Q: The target is UPF0235 protein F1847_02835 from Thermodesulfobacterium: MVLEVKVHPEKKKDRVLGYKLPNFLEVELRAKPQNNQANEALKQLLSTIFKISEGQIKIIKGKTQPKKLVNLEGLDQSQFEVYIKKFLKKE

The starting antibody Fv, numbered sequentially along each chain, is: VH: QVQLVESGPALVKPTQTLTLTCSFSGFSLSTSDVGVSWIRQPPGKALEWLALIIVDDYKAYSSSLKTRLTISKDTSKSQVVLTMTNMDPVDTATYYCARVPFFDGTDDFAIDLWGRGTLVTVSS VL: QPVLTQPPSASGTPGQRVTISCSGSSSLTESSAVSWYQQVPGTAPKLLIYGNSNRPSGVPDRFSGSKSATSASLAISGLQSEDEADYYCAAEDSDRMAITVFGGGTKLTVL

A model of the two together, with the target as the first chain:
């Protein structure tokens, strides 16, 4: 599925700030925005949340922008809701 | 060879729903590297973007027309379908479908291949 | 609605250089790459420039694009009679993902 993701770099920890159905996610990352550091940290966080490999995660648009389109290969809408709700319960 | 061809009615009455089909070849919408857009142009007027569809049914619509537009795809048939409800004479235009490549997540933007267009006239 | 503004017309004589401007909000011109399209009357648009300045294969090198912080420009050097057409800029809105905006178009007349 394709997510709309808003990223806030240079924060204290990697975490989810919130989500909006069907496909919106807002996150904070410790990583700096330069040299793809935030993009790699984003893929690592999404891999952890959704239990998919980083190779299944592709930034389609917005590599240099805070608002990104990100494809999660092999994830569907019902799995998105289940995993994100489960992840936020632990936080 | 990469091609896109629009098909649908040449004449629609006011209030009716328009259904347009884009049949394409030479690429697939099963990957995240390309999308299909619809664009229209009233006679003698500017281009107006309508909608986009990409992998896994991610969709975007013109803000002013989104309540009237639905875009869908059938990847197995290499088709994209646009429906537009409540047609009015001001909606008379040439309707294009076109390919939108993505550039490895960069901010580059293009509509690199256009169909020949189909004229839709809305008249009683 | 974000808007891209182009002059409604431009003109030049064969052999001259003509520029066509495209300006808009920061979400369109500062944050997004601009593409340019040529439309000969009665035909579909054709991509001339993408990524502000990249020319696809088959487009003559007398077509060039550039961008500053607030505007983009299409330049046509060595103007020819076949360059008489409508020219459109387009960009994606960085505030609203995957939304495309076209300029109003510029009618180029070759005198």
């Amino acid at each position: 599925m394709v997510l709309e993701v808003k990223v806030h770099p240079e924060k204290k920890k990697d975490r989810v700030l919130g989500y909006k159905l069907p496909n919106f996610l807002e996150v904070e990352l410790r990583a700096k925005p330069q040299n793809n550091q935030a993009n790699e940290a984003l893929k690592q966080l999404l891999s952890t949340i959704f239990k998919i490999s980083e190779g299944q995660i592709k930034i389609i648009k917005g590599k240099t922008q805070p608002k990104k389109l990100v494809n999660l290969e092999g994830l569907d809408q019902s799995q998105f809701e289940v995993y994100i709700k489960k992840f936020l319960k632990k936080e | 060879q990469v091609q896109l061809v629009e098909s649908g009615p040449a004449l629609v009455k006011p209030t009716q729903t328009l259904t347009l089909t884009c049949s394409f070849s030479g690429f697939s919408l099963s990957t995240s590297d390309v999308g299909v857009s619809w664009i229209r142009q009233p006679p003698g007027k500017a281009l107006e973007w309508l909608a986009l569809i990409i992998v896994d049914d991610y969709k975007a619509y013109s803000s002013s027309l989104k309540t009237r537009l639905t875009i869908s795809k059938d990847t197995s048939k290499s088709q994209v379908v646009l429906t537009m409800t409540n047609m009015d004479p001001v909606d008379t235009a040439t309707y294009y479908c076109a390919r939108v490549p993505f550039f490895d997540g960069t901010d580059d933007f293009a509509i690199d291949l256009w169909g020949r267009g189909t004229l839709v006239t809305v008249s009683s | 609605q974000p808007v891209l503004t182009q002059p409604p017309s431009a003109s030049g004589t064969p052999g001259q250089r003509v520029t066509i401007s495209c300006s808009g909000s920061s979400s369109l011109t500062e944050s997004s790459a601009v593409s340019w399209y040529q439309q000969v009357p009665g035909t579909a648009p054709k991509l001339l420039i993408y990524g502000n300045s990249n020319r696809p294969s088959g487009v003559p090198d007398r077509f060039s694009g550039s961008k500053s912080a607030t505007s983009a420009s299409l330049a046509i050097s060595g103007l020819q009679s076949e360059d008489e057409a409508d020219y459109y800029c387009a960009a994606e809105d960085s505030d609203r993902m995957a939304i495309t905006v076209f300029g109003g178009g510029t009618k180029l007349t070759v005198l």

A: All structures and effects here come from computation, not experiment.

Q: Is it bad news for binding to combine D to E at heavy-chain position 104 with S to T at light-chain position 32? D104 makes a salt bridge and a backbone hydrogen bond with target K63; S32 has no stable contact.

A: Yes, very bad news, as predicted. E104 keeps only the salt bridge, and backbone bonds to target G62 and K67 also disappear. Contacts gained elsewhere apparently cannot compensate.

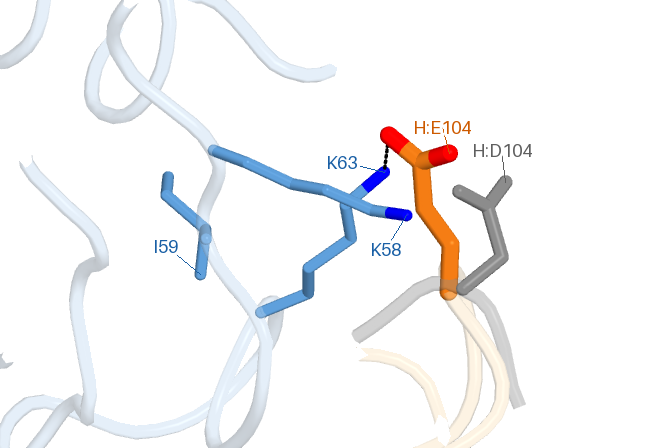
Heavy-chain D to E at position 104 (old side chain gray, new orange), with target K58, I59 and K63 in blue. In every panel, a dashed line is a polar contact in that particular model; some don't hold up in repeat predictions, and the text doesn't count them.

Q: What happens with heavy-chain S to T at position 32, P to R at 101, D to E at 104 and I to F at 111? S32 rests against target I60 and N71, D104 holds K63, and the others lack steady contacts.

A: Binding likely goes up, making this the best design so far. T32 keeps both partners, while the other three make no lasting contact. Heavy-chain D56 and D107 gain hydrogen bonds to target N71 and K63, perhaps outweighing several lost backbone bonds. No single mutation can be credited.

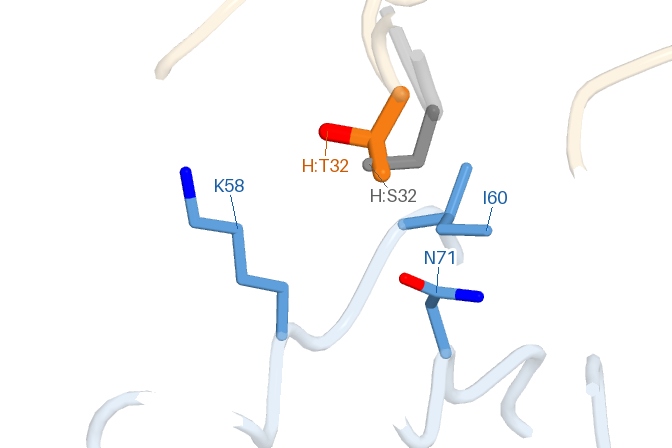
Heavy-chain S to T at position 32, with target K58, I60 and N71.

Q: Take heavy-chain V to A at position 55 and Y to I at 58, with light-chain S to G at 31 and S to D at 94. Y58 covers target V2, E4 and L69 and hydrogen-bonds to E4; the others only graze the target. Is binding retained?

A: It is predicted to fall far short. No reliable pose emerges, so contacts cannot explain why.

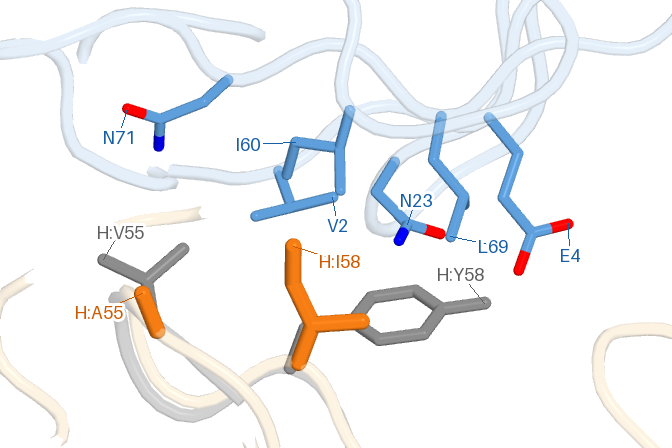
Heavy-chain Y to I at position 58 and V to A at 55, overlaid on the earlier pose with target V2, E4, N23, I60, L69 and N71.

Q: Is F to L at heavy-chain position 102, with S to M at light-chain 94, bad news? F102 lies against target I60 and K61; S94 brushes K67.

A: Yes, predicted binding drops sharply. L102 hardly reaches either partner, although M94 gains a backbone bond to target K67. Leucine may be too small to replace the ring.

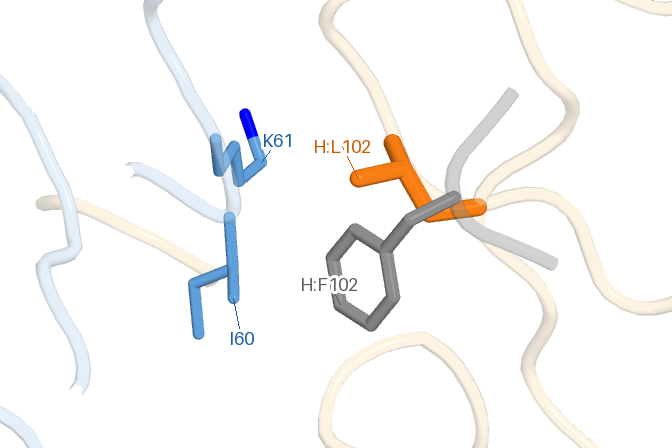
Heavy-chain F to L at position 102, with target I60 and K61.

Q: What happens with heavy-chain T to S at position 32 and F to Y at 109, plus light-chain S to N at 31 and D to E at 95? T32 contacts target I60 and N71, F109 contacts K61, and the light-chain pair skim Q65 and K67.

A: Binding likely goes far down, despite an E95 salt bridge to target K67. Heavy-chain S32 and D56 both let go of target N71, which may contribute.

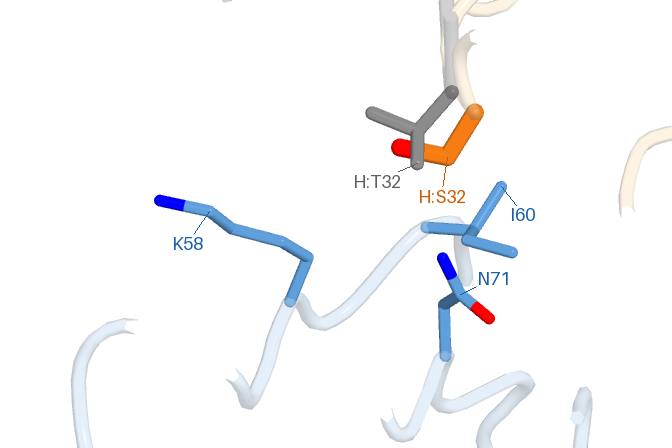
Heavy-chain T to S at position 32, with target K58, I60 and N71.

Q: Does D to G at heavy-chain position 56, with A to L at light-chain 98, retain, exceed or fall short of the best design so far? D56 hydrogen-bonds to target M1 and N71; A98 has no regular partner.

A: It exceeds it in predicted binding, and both mutations carry forward. G56 only grazes M1, but L98 reaches target K61 and L69. Added nonpolar packing plausibly helps, though neither mutation is tested alone.

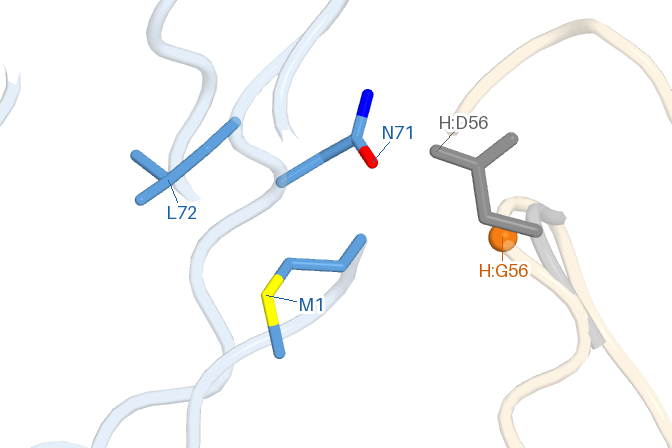
Heavy-chain D to G at position 56, with target M1, N71 and L72.

Q: Is V to L at heavy-chain position 55 bad news? V55 sits against target N71.

A: Yes, modelled binding weakens. L55 leans on target V2 instead, suggesting that the longer side chain fits this spot less well.

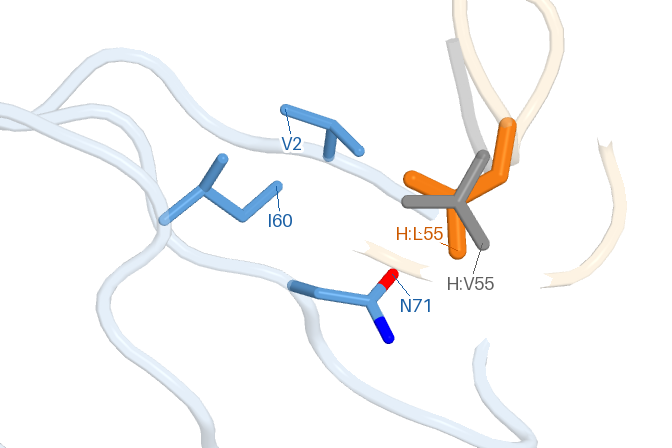
Heavy-chain V to L at position 55, with target V2, I60 and N71.

Q: What follows from heavy-chain T to N at position 32 and D to H at 107? T32 contacts target K58, I60 and N71; D107 hydrogen-bonds to the target's G62–T64 loop.

A: Binding likely stays put, and neither is kept. N32 hydrogen-bonds to target N71 and E73, while H107 trades the loop bonds for packing against I60, K61 and K63. Gains and losses may cancel.

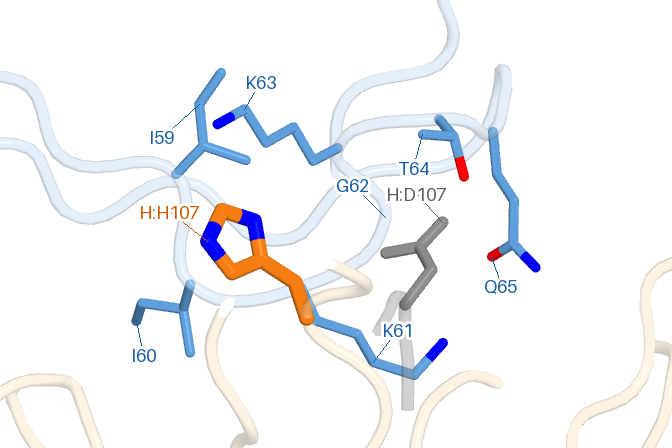
Heavy-chain D to H at position 107, with target I59 through Q65.

Q: Is binding retained with heavy-chain T to S at position 32, I to L at 54, V to I at 55 and F to I at 109? T32 has those same three partners, I54 brushes target I60, V55 meets N71 and F109 meets K61.

A: The prediction falls far short. S32 hydrogen-bonds to target K58 but loses N71, L54 and I55 make only glancing contact, and I109 disengages. Thinner packing is a likely cause.

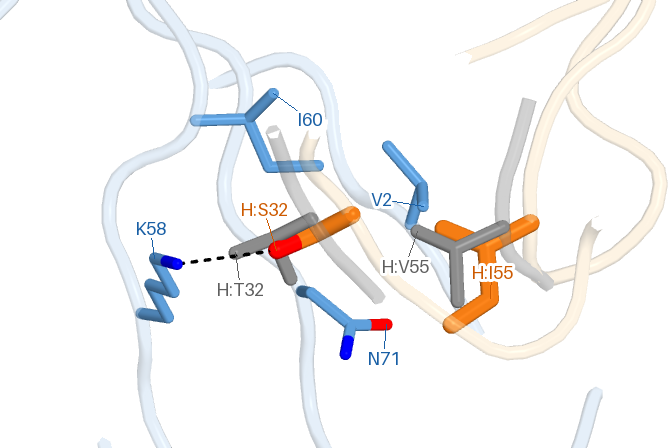
Heavy-chain T to S at position 32 and V to I at 55, with target V2, K58, I60 and N71.

Q: Is G to D at heavy-chain position 105 bad news? G105 currently has no stable target contact.

A: No, it's predicted good news, and this becomes the best design so far. D105 has no steady partner either, but heavy-chain E104 gains a salt bridge to target K58. The benefit seems indirect, perhaps because replacing a flexible glycine restrains the loop.

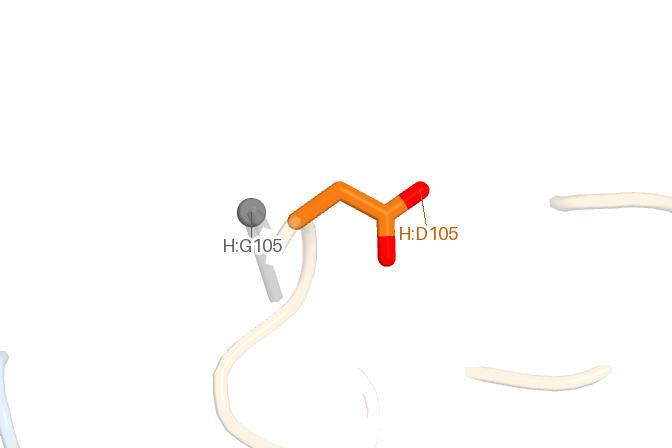
Heavy-chain G to D at position 105, with no target residue close enough to draw.

Q: What happens with heavy-chain Y to K at position 58 and D to S at 107? Y58 covers target V2, E4 and L69; D107 grips the G62–T64 loop.

A: Binding likely drops steeply. K58 on the heavy chain forms a salt bridge with target E4 but loses L69, and S107 loses the bonds to target T64. A new charge pair apparently cannot replace those contacts.

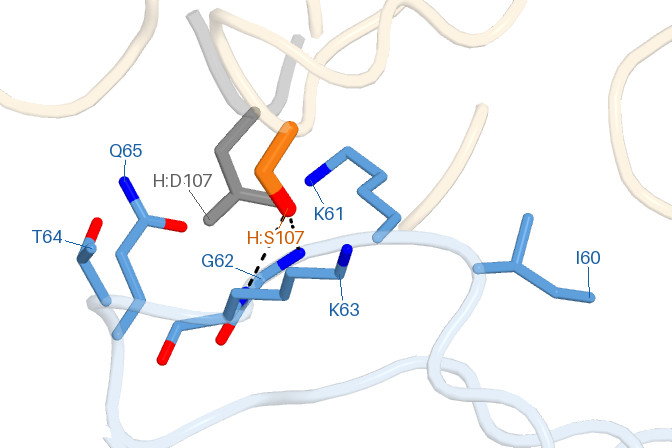
Heavy-chain D to S at position 107, with target I60 through Q65.

Q: Take heavy-chain F to I at position 102, D to E at 108 and F to P at 109, plus light-chain D to S at 95. Both rings press on target K61, F102 also on I60, while D108 skims K61 and D95 skims K67. Does binding hold?

A: It is expected to fall far short. E108 pairs with target K61, but I102 loses I60, and heavy-chain E104 loses both salt bridges. Removing the rings may reshape the loop.

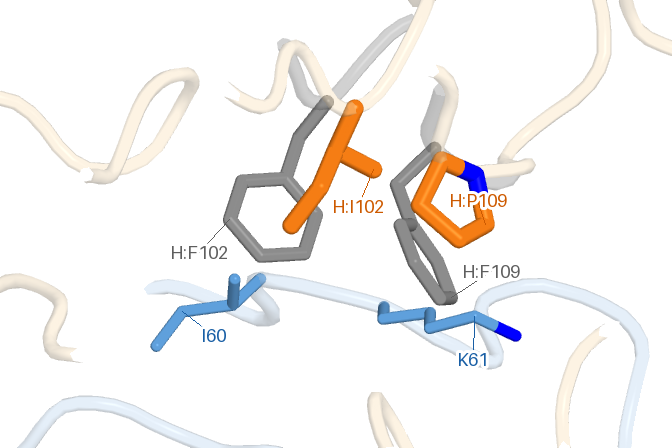
Heavy-chain F to I at position 102 and F to P at 109, with target I60 and K61.

Q: Is E to A at heavy-chain position 104, with D to N at light-chain 95, bad news? E104 forms salt bridges with target K58 and K63; D95 grazes K67.

A: Neither good nor bad in the prediction, so the design is unchanged. A104 only brushes K63, and N95 still grazes K67. Those bridges seem dispensable, perhaps because water competes for the charges.

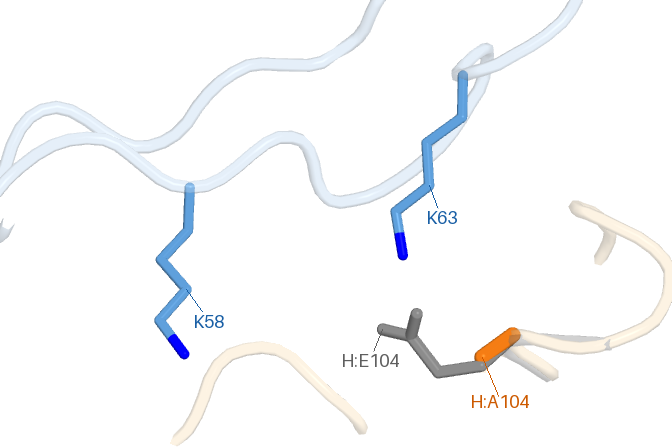
Heavy-chain E to A at position 104, with target K58 and K63.

Q: What happens with heavy-chain T to S at position 32, I to L at 54 and R to D at 101, plus light-chain M to P at 97? T32 contacts target K58, I60 and N71, and M97 contacts E4, K68 and L69; the others touch little or nothing.

A: Binding likely falls a long way. S32 loses target K58, and P97 keeps only E4. Reduced coverage of the target's strands may be responsible.

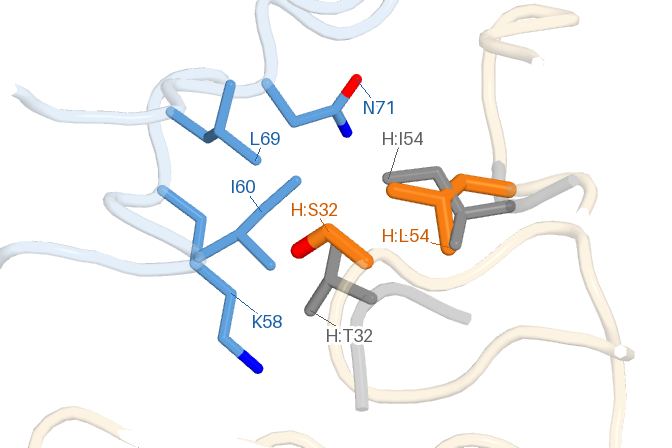
Heavy-chain T to S at position 32 and I to L at 54, with target K58, I60, L69 and N71.

Q: Does T to V at heavy-chain position 106, with S to P at light-chain 94, retain binding? T106 has no steady partner; S94 has a backbone hydrogen bond to target K67.

A: It retains predicted binding but is not adopted. V106 remains unengaged and P94 only skims K67, suggesting that bond matters little.

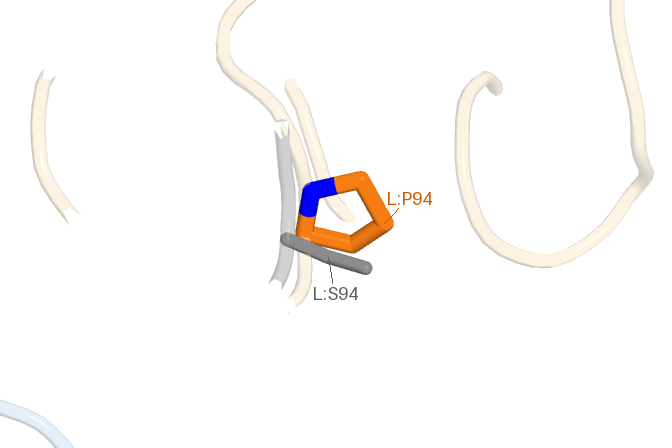
Light-chain S to P at position 94, with no target residue close enough to draw.

Q: Are heavy-chain V to L at position 55 and Y to Q at 58 bad news? V55 now grazes target V2, I60 and N71; Y58 covers V2, E4 and L69.

A: Yes, computed binding declines. Q58 hydrogen-bonds to target E4 and N23 and keeps V2 and L69, while L55 settles against V2. Since L55 alone was unfavorable earlier, glutamine's share is unclear.

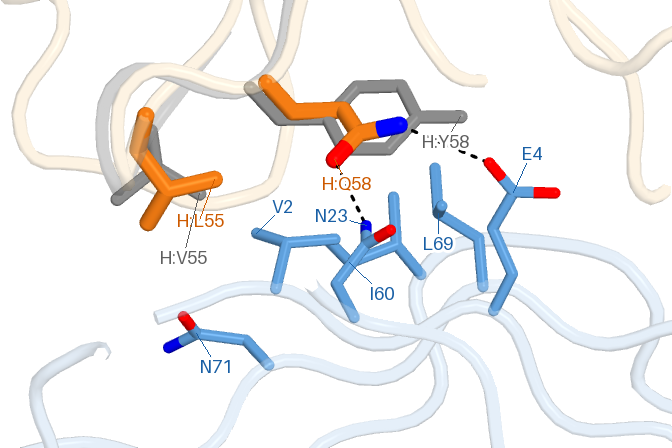
Heavy-chain Y to Q at position 58 and V to L at 55, with target V2, E4, N23, I60, L69 and N71.

Q: What happens with F to W at both heavy-chain positions 102 and 109? Both contact target K61, and F102 also meets I60.

A: Binding likely goes far down. Both tryptophans hydrogen-bond to target I60's backbone, but heavy-chain D107 loses its G62 packing and its bond to T64's backbone. The larger rings may displace the binder's loop.

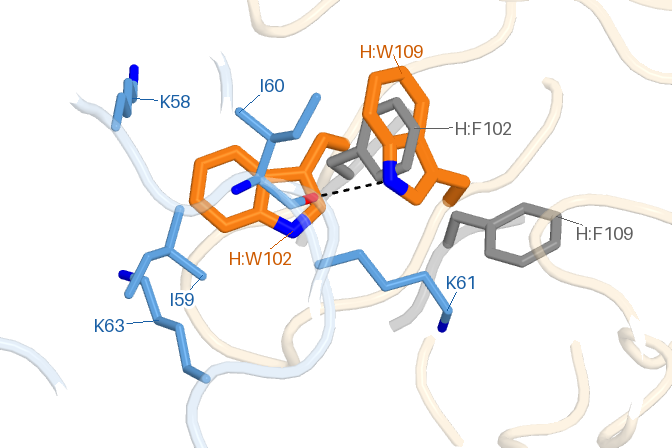
Heavy-chain F to W at positions 102 and 109, with target K58, I59, I60, K61 and K63.

Q: Which mutant is best overall?

A: It carries heavy-chain T32, G56, R101, E104, D105 and F111 with light-chain L98. Its modelled interface is confident, and it is predicted to bind far better than the start: VH: QVQLVESGPALVKPTQTLTLTCSFSGFSLSTTDVGVSWIRQPPGKALEWLALIIVGDYKAYSSSLKTRLTISKDTSKSQVVLTMTNMDPVDTATYYCARVRFFEDTDDFAFDLWGRGTLVTVSS VL: QPVLTQPPSASGTPGQRVTISCSGSSSLTESSAVSWYQQVPGTAPKLLIYGNSNRPSGVPDRFSGSKSATSASLAISGLQSEDEADYYCAAEDSDRMLITVFGGGTKLTVL

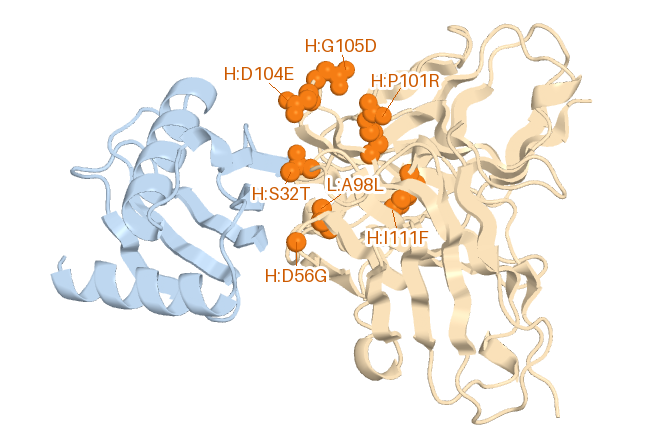
The final complex, with the target pale blue, the binder pale orange and changed side chains as orange spheres.

Q: What does this target want from a binder?

A: The predictions favor well-fitted packing across its strands. On the heavy chain, that means threonine at 32 against target I60 and N71, tyrosine at 58 over V2, E4 and L69, and phenylalanines at 102 and 109 against K61. On the light chain, nonpolar M97 and L98 cover target L69, while acidic E92 pairs with K61.

They also favor heavy-chain aspartate at 105, acting indirectly, and at 107, hydrogen-bonding to the target's G62–T64 loop, although histidine at 107 is tolerated alongside N32.

They disfavor leucine at heavy-chain 55 and, judging only from combined mutations, serine at 32, resized side chains at 102 and 109, and giving up packing for extra salt bridges.